# Antibody variants against an LprI-like protein

The target was the lysozyme inhibitor LprI-like N-terminal domain-containing protein from Hyphomicrobiales: MCAWRIALMTAAALTGAAVSAHAGDQGDPELSCDGSTYEMVECLQAKTAQWDQRMNAAYQRMRNAGPVKQREQLLQAQRLWIQYRDANCLYYGLGDGTIARIEAGDCMYQMTKARALELEGKEDRN

The starting antibody Fv, numbered sequentially along each chain, was: VH: QVQLVQSGAEVKKPGASVKVSCKAFGYTLGLDLTHWVRQAPGQGLEWVGWIVTTIPYTNYAQKFQGRVTMTRDTSISTAYMELSRLRSDDTAVYYCARSHFLRFRLPIWGQGTMVTVSS VL: DIQMTQSPSSVSASVGDRVTIACRASESISEFLNWYQQRPGKAPQLLIYAASKLHSGVPSRFSGSGSGTDFTLTINSLQPEDFATYYCQQDYSGDPTFGGGTKLEIK

Predicted complex (target, then binder):
Amino acid sequence: MCAWRIALMTAAALTGAAVSAHAGDQGDPELSCDGSTYEMVECLQAKTAQWDQRMNAAYQRMRNAGPVKQREQLLQAQRLWIQYRDANCLYYGLGDGTIARIEAGDCMYQMTKARALELEGKEDRN
Amino acid sequence: QVQLVQSGAEVKKPGASVKVSCKAFGYTLGLDLTHWVRQAPGQGLEWVGWIVTTIPYTNYAQKFQGRVTMTRDTSISTAYMELSRLRSDDTAVYYCARSHFLRFRLPIWGQGTMVTVSS
Amino acid sequence: DIQMTQSPSSVSASVGDRVTIACRASESISEFLNWYQQRPGKAPQLLIYAASKLHSGVPSRFSGSGSGTDFTLTINSLQPEDFATYYCQQDYSGDPTFGGGTKLEIK
């Protein structure tokens, strides 16, 4: 039985967020990701986890509502989005030097946040 | 918390292939790697390679290049390692383990799969 | 590949002792060093990451230190359950590589 929770996002263009201090945004606790490369990546992963929870919650509600064909297509779209996000962020992680690790972590954070907001926006339309 | 459960022990003859599975239970966020690490009897740990869990991107240790193939089936949360042209010195416990793709610390390990290669 | 050398290869110690295990990298790996404990017949378990940070659930008697090429794992008050083999591993660059292990025998 597949135990994957969906952690997916549309391949919208994302600008990398700075890992320096941020002002807060829509329900995202803004803490600057500082320290060693490991600490910065850990911080970005923690922020990503919060948005992943919101994304999966919105996704699951949408999977339980609406016409069957639309729900099936949402599943397929979300699977493709995960593959795209992972390939896109791997691109950054394969770069030179330790900055590549931070860029890939930021890629995961920004893409997951944007997808969560997109799904929540679709859900709100009724 | 993720748990990794591996397929059972295998006995093979030289020249054969073996395919070991690693099924994940639970959820992890993000771009993760499934590593394969082996340990011959009485010996240390030897890294074999990794595969990305969601896309078929792999990285193999040079020693195994050409003999190892790593695959995954995301619909059942399972990764596979296939080692071909087996020799007696491939006898080992084969572990799967998980890491983030940028940091190869391995907080989560499978229980190990004993592969015995004997004539 | 970055080579990791552990010393000693084995050590015998009594319950309550302080034990120190060394790990040396063939080139600087900054603090990208992890420690694992492997009890007989079991899979390895992560103890310490980033040279000095304790993994969740690891007793405080374990500590790690070092940066660059020289690292140590210290067990501050050896307990019977600490009988195991200990491995260091780098994740700084290229393929991850492990040290040869240090077998800790309780005497």

All structures and effects on binding described here were computational predictions, not measured in any experiment.

## Heavy-chain G26→R/Y57→I

The first variant, heavy-chain G26→R/Y57→I, was disfavored by the calculation. In CDR-H2, Y57 had lain across two target leucines, L90 and L94, and isoleucine reached only L90. In CDR-H1, G26 had grazed target A3, while arginine found no lasting partner. Poorer coverage of the leucines was a plausible cost, although the two mutations were not separated. The starting design remained the reference, the best so far.

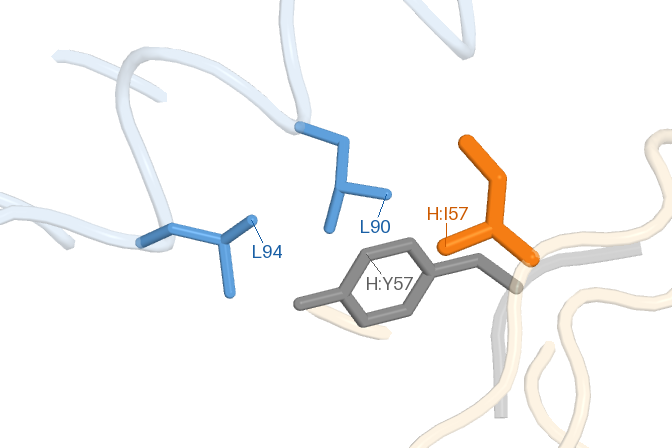
Heavy-chain Y57→I, with the old side chain in gray, the new one in orange, and target L90 and L94 in blue. Each close-up shows one of several predicted models, with close polar atoms joined by dashes; the text follows the consensus of the predictions, so the two can differ.

## Light-chain G94→N

With light-chain G94→N, predicted affinity was far higher. The CDR-L3 glycine had made no steady contact, whereas asparagine brushed target G93, L94 and R101. Elsewhere, heavy-chain L31 gained a backbone hydrogen bond to target D86, heavy-chain F101 settled against target G93, and light-chain E31 hydrogen-bonded to target S36.

The asparagine's own contacts seemed too faint for so large an effect. Replacing a flexible glycine may have steadied the loop and helped both chains seat. This variant became the reference.

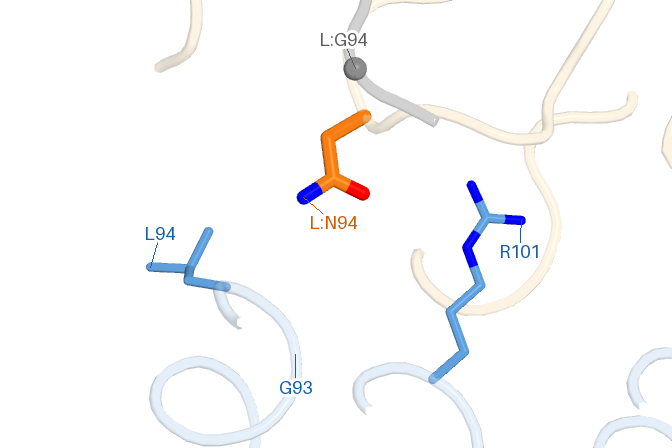
Light-chain G94→N beside target G93, L94 and R101, with the old binder laid onto the new pose.

## Heavy-chain T54→V/Y57→T

The calculation strongly disfavored heavy-chain T54→V/Y57→T. Valine resembles threonine in shape but lacks its hydroxyl, so position 54 traded a hydrogen bond to target D86 for a nonpolar contact with that charged residue. Threonine at 57 kept target L90 and lost L94. Either CDR-H2 mutation could have contributed, and neither was kept.

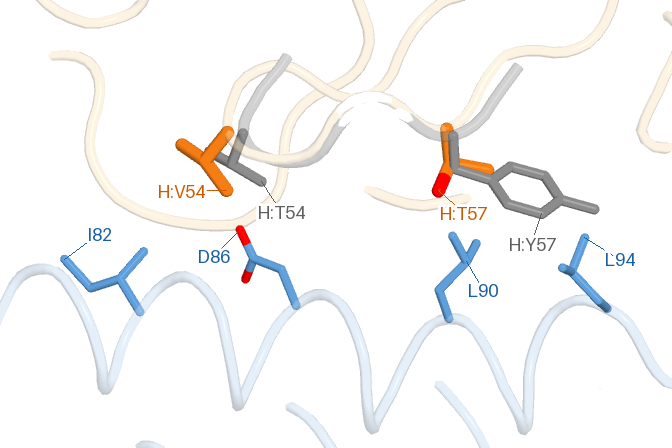
Heavy-chain T54→V/Y57→T with target I82, D86, L90 and L94.

## Heavy-chain Y57→L/light-chain E31→H

Pairing heavy-chain Y57→L with light-chain E31→H gave a much lower predicted affinity. Leucine, though hydrophobic, covered target L90 without reaching L94. In CDR-L1, histidine gave up both the glutamate's hydrogen bond to target S36 and its contact with Y38. Heavy-chain hydrogen bonds to target D52 and D86 also disappeared. The cost could not be assigned to one mutation, and the reference stood.

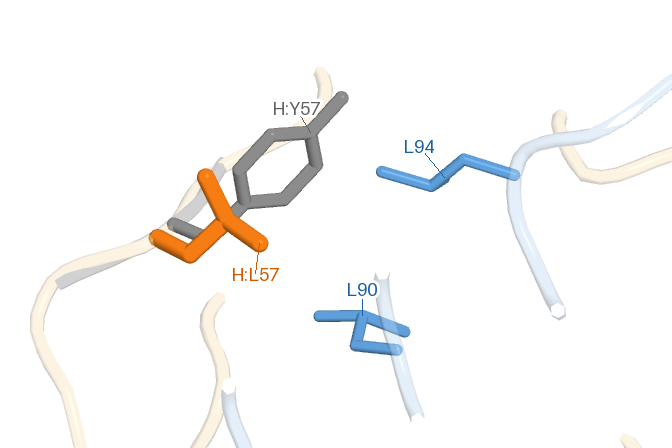
Heavy-chain Y57→L next to target L90 and L94.

## Heavy-chain R105→Y

Heavy-chain R105→Y left predicted affinity about the same. This CDR-H3 arginine had formed a salt bridge with target E42 and a hydrogen bond to target Y38, while tyrosine merely skimmed Y38. Those polar interactions apparently added little, as can happen when pairing charges barely repays the cost of removing their water. The mutation was not carried forward.

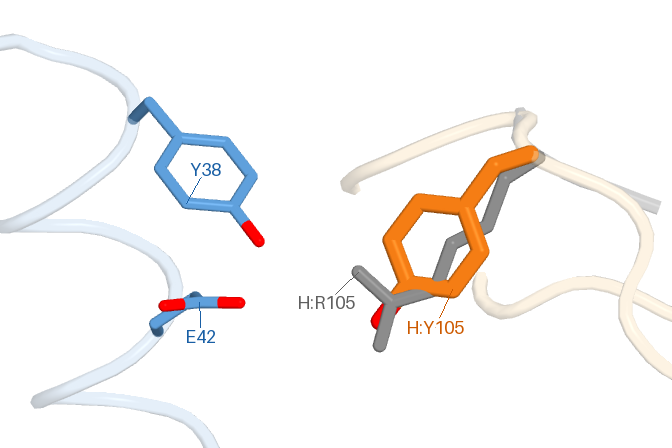
Heavy-chain R105→Y with target Y38 and E42.

## Heavy-chain Y57→F

On its own, heavy-chain Y57→F was disfavored by the calculation. Phenylalanine still lay against target L90 and L94, so the local contacts did not explain the result. Farther away, heavy-chain L31 lost its backbone hydrogen bond to target D86, and heavy-chain L102 lost touch with target G105. The tyrosine hydroxyl seemed to matter, perhaps indirectly, and the reference kept it.

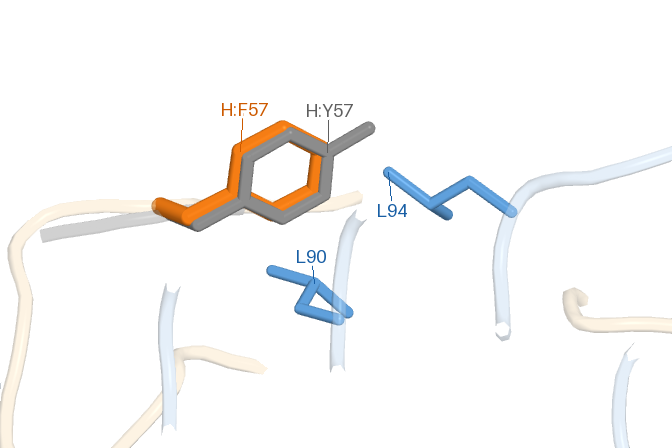
Heavy-chain Y57→F beside target L90 and L94.

## Heavy-chain R105→I/light-chain F32→W

Heavy-chain R105→I combined with light-chain F32→W was favored by the calculation. The larger CDR-L1 ring retained target T37, Y38, T98 and R101 and extended to V41. Isoleucine at 105 surrendered the arginine's polar contacts, but light-chain K53 now formed a salt bridge with target E42, and heavy-chain R103 hydrogen-bonded to target Y38. Heavy-chain Y27 and L29 let go of target D52.

Tryptophan may have filled the space between the target helices more fully, though no variant isolated its effect. Both mutations entered the reference.

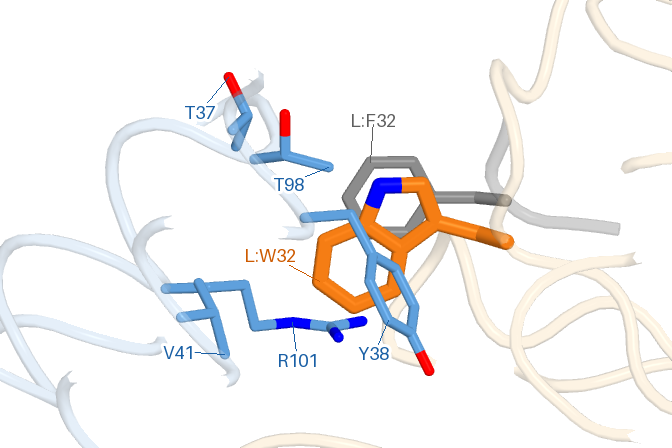
Light-chain F32→W among target T37, Y38, V41, T98 and R101.

## Heavy-chain I105→G/light-chain W32→F/S93→N

When heavy-chain I105→G accompanied light-chain W32→F/S93→N, predicted affinity was lower. Phenylalanine at 32 held only target T98 and R101, position 93 lost its backbone hydrogen bond to R101, and glycine at 105 made no stable contact. Heavy-chain R103 also came away from target Y38 and V41. Together the mutations appeared to loosen the hold on both helices, and all were dropped.

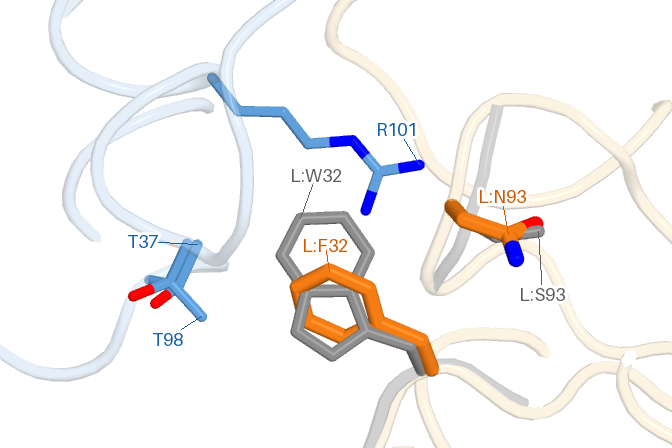
Light-chain W32→F/S93→N near target T37, T98 and R101, with the old binder superimposed on the new pose.

## Light-chain E31→W/K53→N

Light-chain E31→W/K53→N was disfavored by the calculation. E31 had rested against target Y38, close to the like charge of target E39. Tryptophan removed that possible repulsion, but it also left Y38 and only grazed target S36. In CDR-L2, asparagine could not replace the lysine's salt bridge to target E42. The losses probably outweighed any relief, and the reference was unchanged.

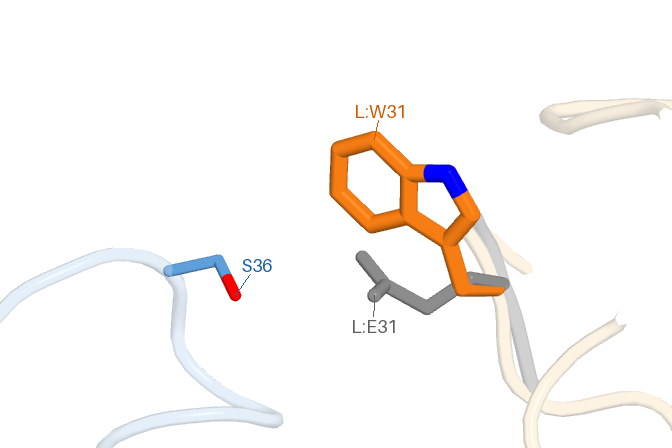
Light-chain E31→W near target S36, with the old binder overlaid on the new pose.

## Heavy-chain Y57→T/I105→F/light-chain W32→L

Combining heavy-chain Y57→T/I105→F with light-chain W32→L lowered predicted affinity. Threonine at 57 again fell short of target L94, and leucine at 32 kept only target Y38 from the tryptophan's broad footprint. Phenylalanine at 105 made fuller contact with Y38, apparently too little to offset the removal of the other two rings. This variant was set aside.

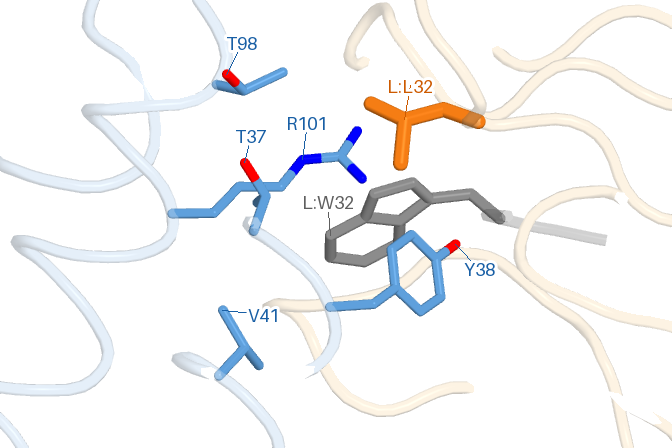
Light-chain W32→L with target T37, Y38, V41, T98 and R101.

## Heavy-chain R103→Y

The calculation disfavored heavy-chain R103→Y. Tyrosine in this CDR-H3 position still lay against target Y38, V41 and E42, and it hydrogen-bonded to the backbone of the latter two. However, the arginine's salt bridge to E42 and hydrogen bonds to target Y38 and Q45 were gone, and the binder shifted on the target. A long, positive side chain seemed to suit this site better, so R103 stayed.

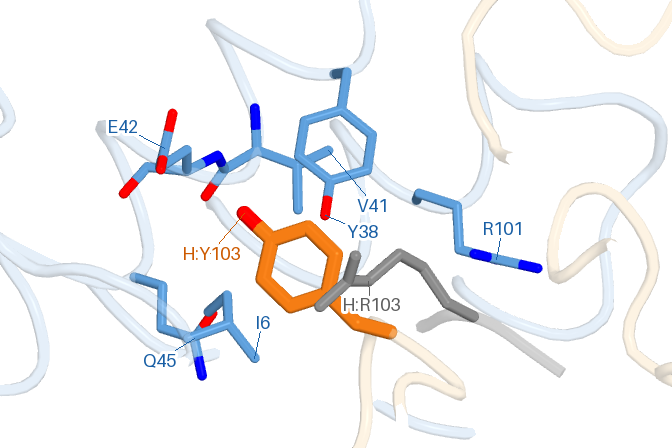
Heavy-chain R103→Y with target residues including Y38, V41, E42 and Q45.

## Heavy-chain L29→S/V52→L/F104→M

For heavy-chain L29→S/V52→L/F104→M, predicted affinity was higher. In CDR-H2, valine had only just reached target L90, and the longer leucine nestled against it. Position 29 had no steady contact before or after, and position 104 remained at the fringe of target R101. Heavy-chain Y27 regained its hydrogen bond to target D52, and heavy-chain T54 added packing against target D86.

Better burial of L90 was the most visible explanation, but the credit belonged to the three mutations jointly. This variant became the reference.

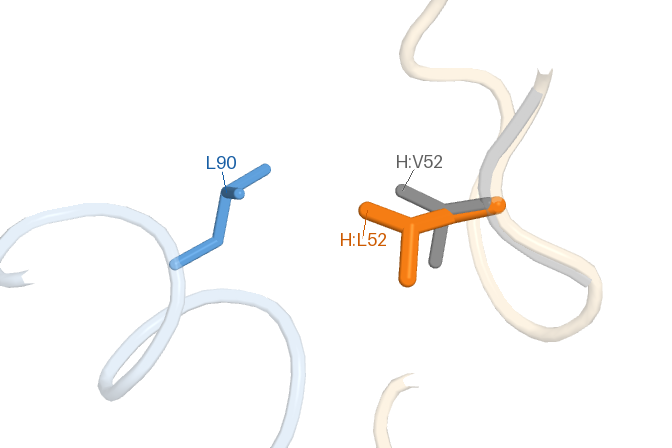
Heavy-chain V52→L beside target L90, with the old binder laid onto the new pose.

## Heavy-chain L102→E

Heavy-chain L102→E was neither favored nor disfavored. Glutamate in this CDR-H3 position preserved the backbone hydrogen bond to target R101 and the contacts with A104 and G105. It exchanged leucine's packing against target Q45 and R101 for a hydrogen bond to Q45. Gains and losses elsewhere may have balanced, and the reference retained leucine.

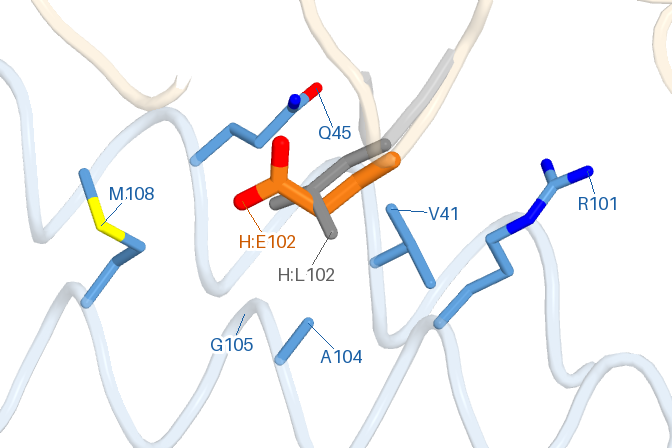
Heavy-chain L102→E among target V41, Q45, R101, A104, G105 and M108.

## Light-chain K53→R/N94→L

With light-chain K53→R/N94→L, predicted affinity hardly changed. Arginine maintained the salt bridge to target E42. In the reference, light-chain N94 had by now acquired a hydrogen bond to target R101, whereas leucine only brushed target G93, L94 and R101. Unless the mutations offset each other, this suggested that having a side chain at light-chain 94 mattered more than that bond. Neither was adopted.

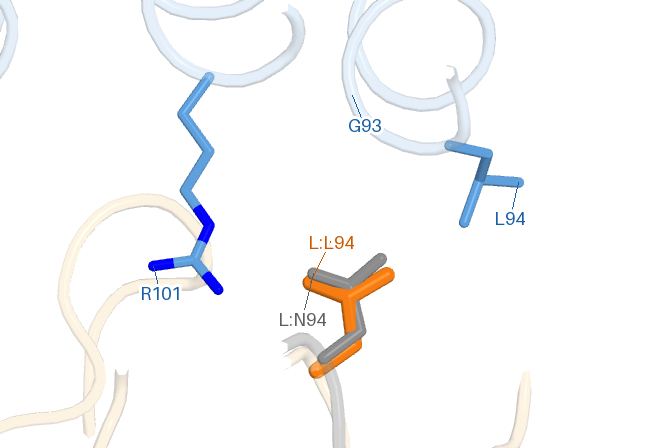
Light-chain N94→L with target G93, L94 and R101.

## The final design and what the target wanted

The best design overall carried heavy-chain L29→S/V52→L/F104→M/R105→I and light-chain F32→W/G94→N. Its predicted affinity was far higher than that of the start, and its interface was modelled with confidence.

Its sequence was: VH: QVQLVQSGAEVKKPGASVKVSCKAFGYTSGLDLTHWVRQAPGQGLEWVGWILTTIPYTNYAQKFQGRVTMTRDTSISTAYMELSRLRSDDTAVYYCARSHFLRMILPIWGQGTMVTVSS VL: DIQMTQSPSSVSASVGDRVTIACRASESISEWLNWYQQRPGKAPQLLIYAASKLHSGVPSRFSGSGSGTDFTLTINSLQPEDFATYYCQQDYSNDPTFGGGTKLEIK

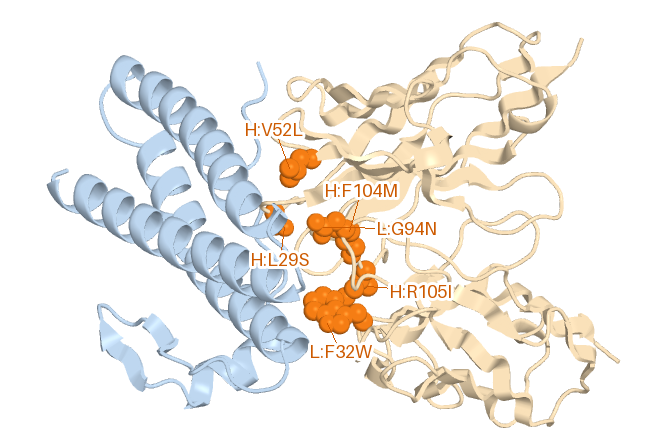
The whole final complex, with the target in pale blue, the binder in pale orange, and side chains that differ from the start as orange spheres.

The predictions favored broad coverage of target L90 and L94. Heavy-chain Y57 spanned both, with heavy-chain L52 and F101 adding hydrophobic contact at L90 and the hydroxyl of heavy-chain T54 meeting target D86. Around target Y38, V41 and E42, the favored designs placed a large aromatic ring at light-chain 32, arginine at heavy-chain 103 and a positive charge at light-chain 53. At target R101, they offered backbone hydrogen bonds from heavy-chain 102 and light-chain 91 to 93, alongside a side chain such as asparagine at light-chain 94.

Heavy-chain 102 and 105 tolerated quite different chemistry. The predictions argued against glycine at light-chain 94, tyrosine at heavy-chain 103 and replacing heavy-chain Y57, even with phenylalanine. Less certainly, because these mutations came in combinations, they also argued against shrinking light-chain W32 or giving up the polar contacts of heavy-chain T54 and light-chain E31 and K53.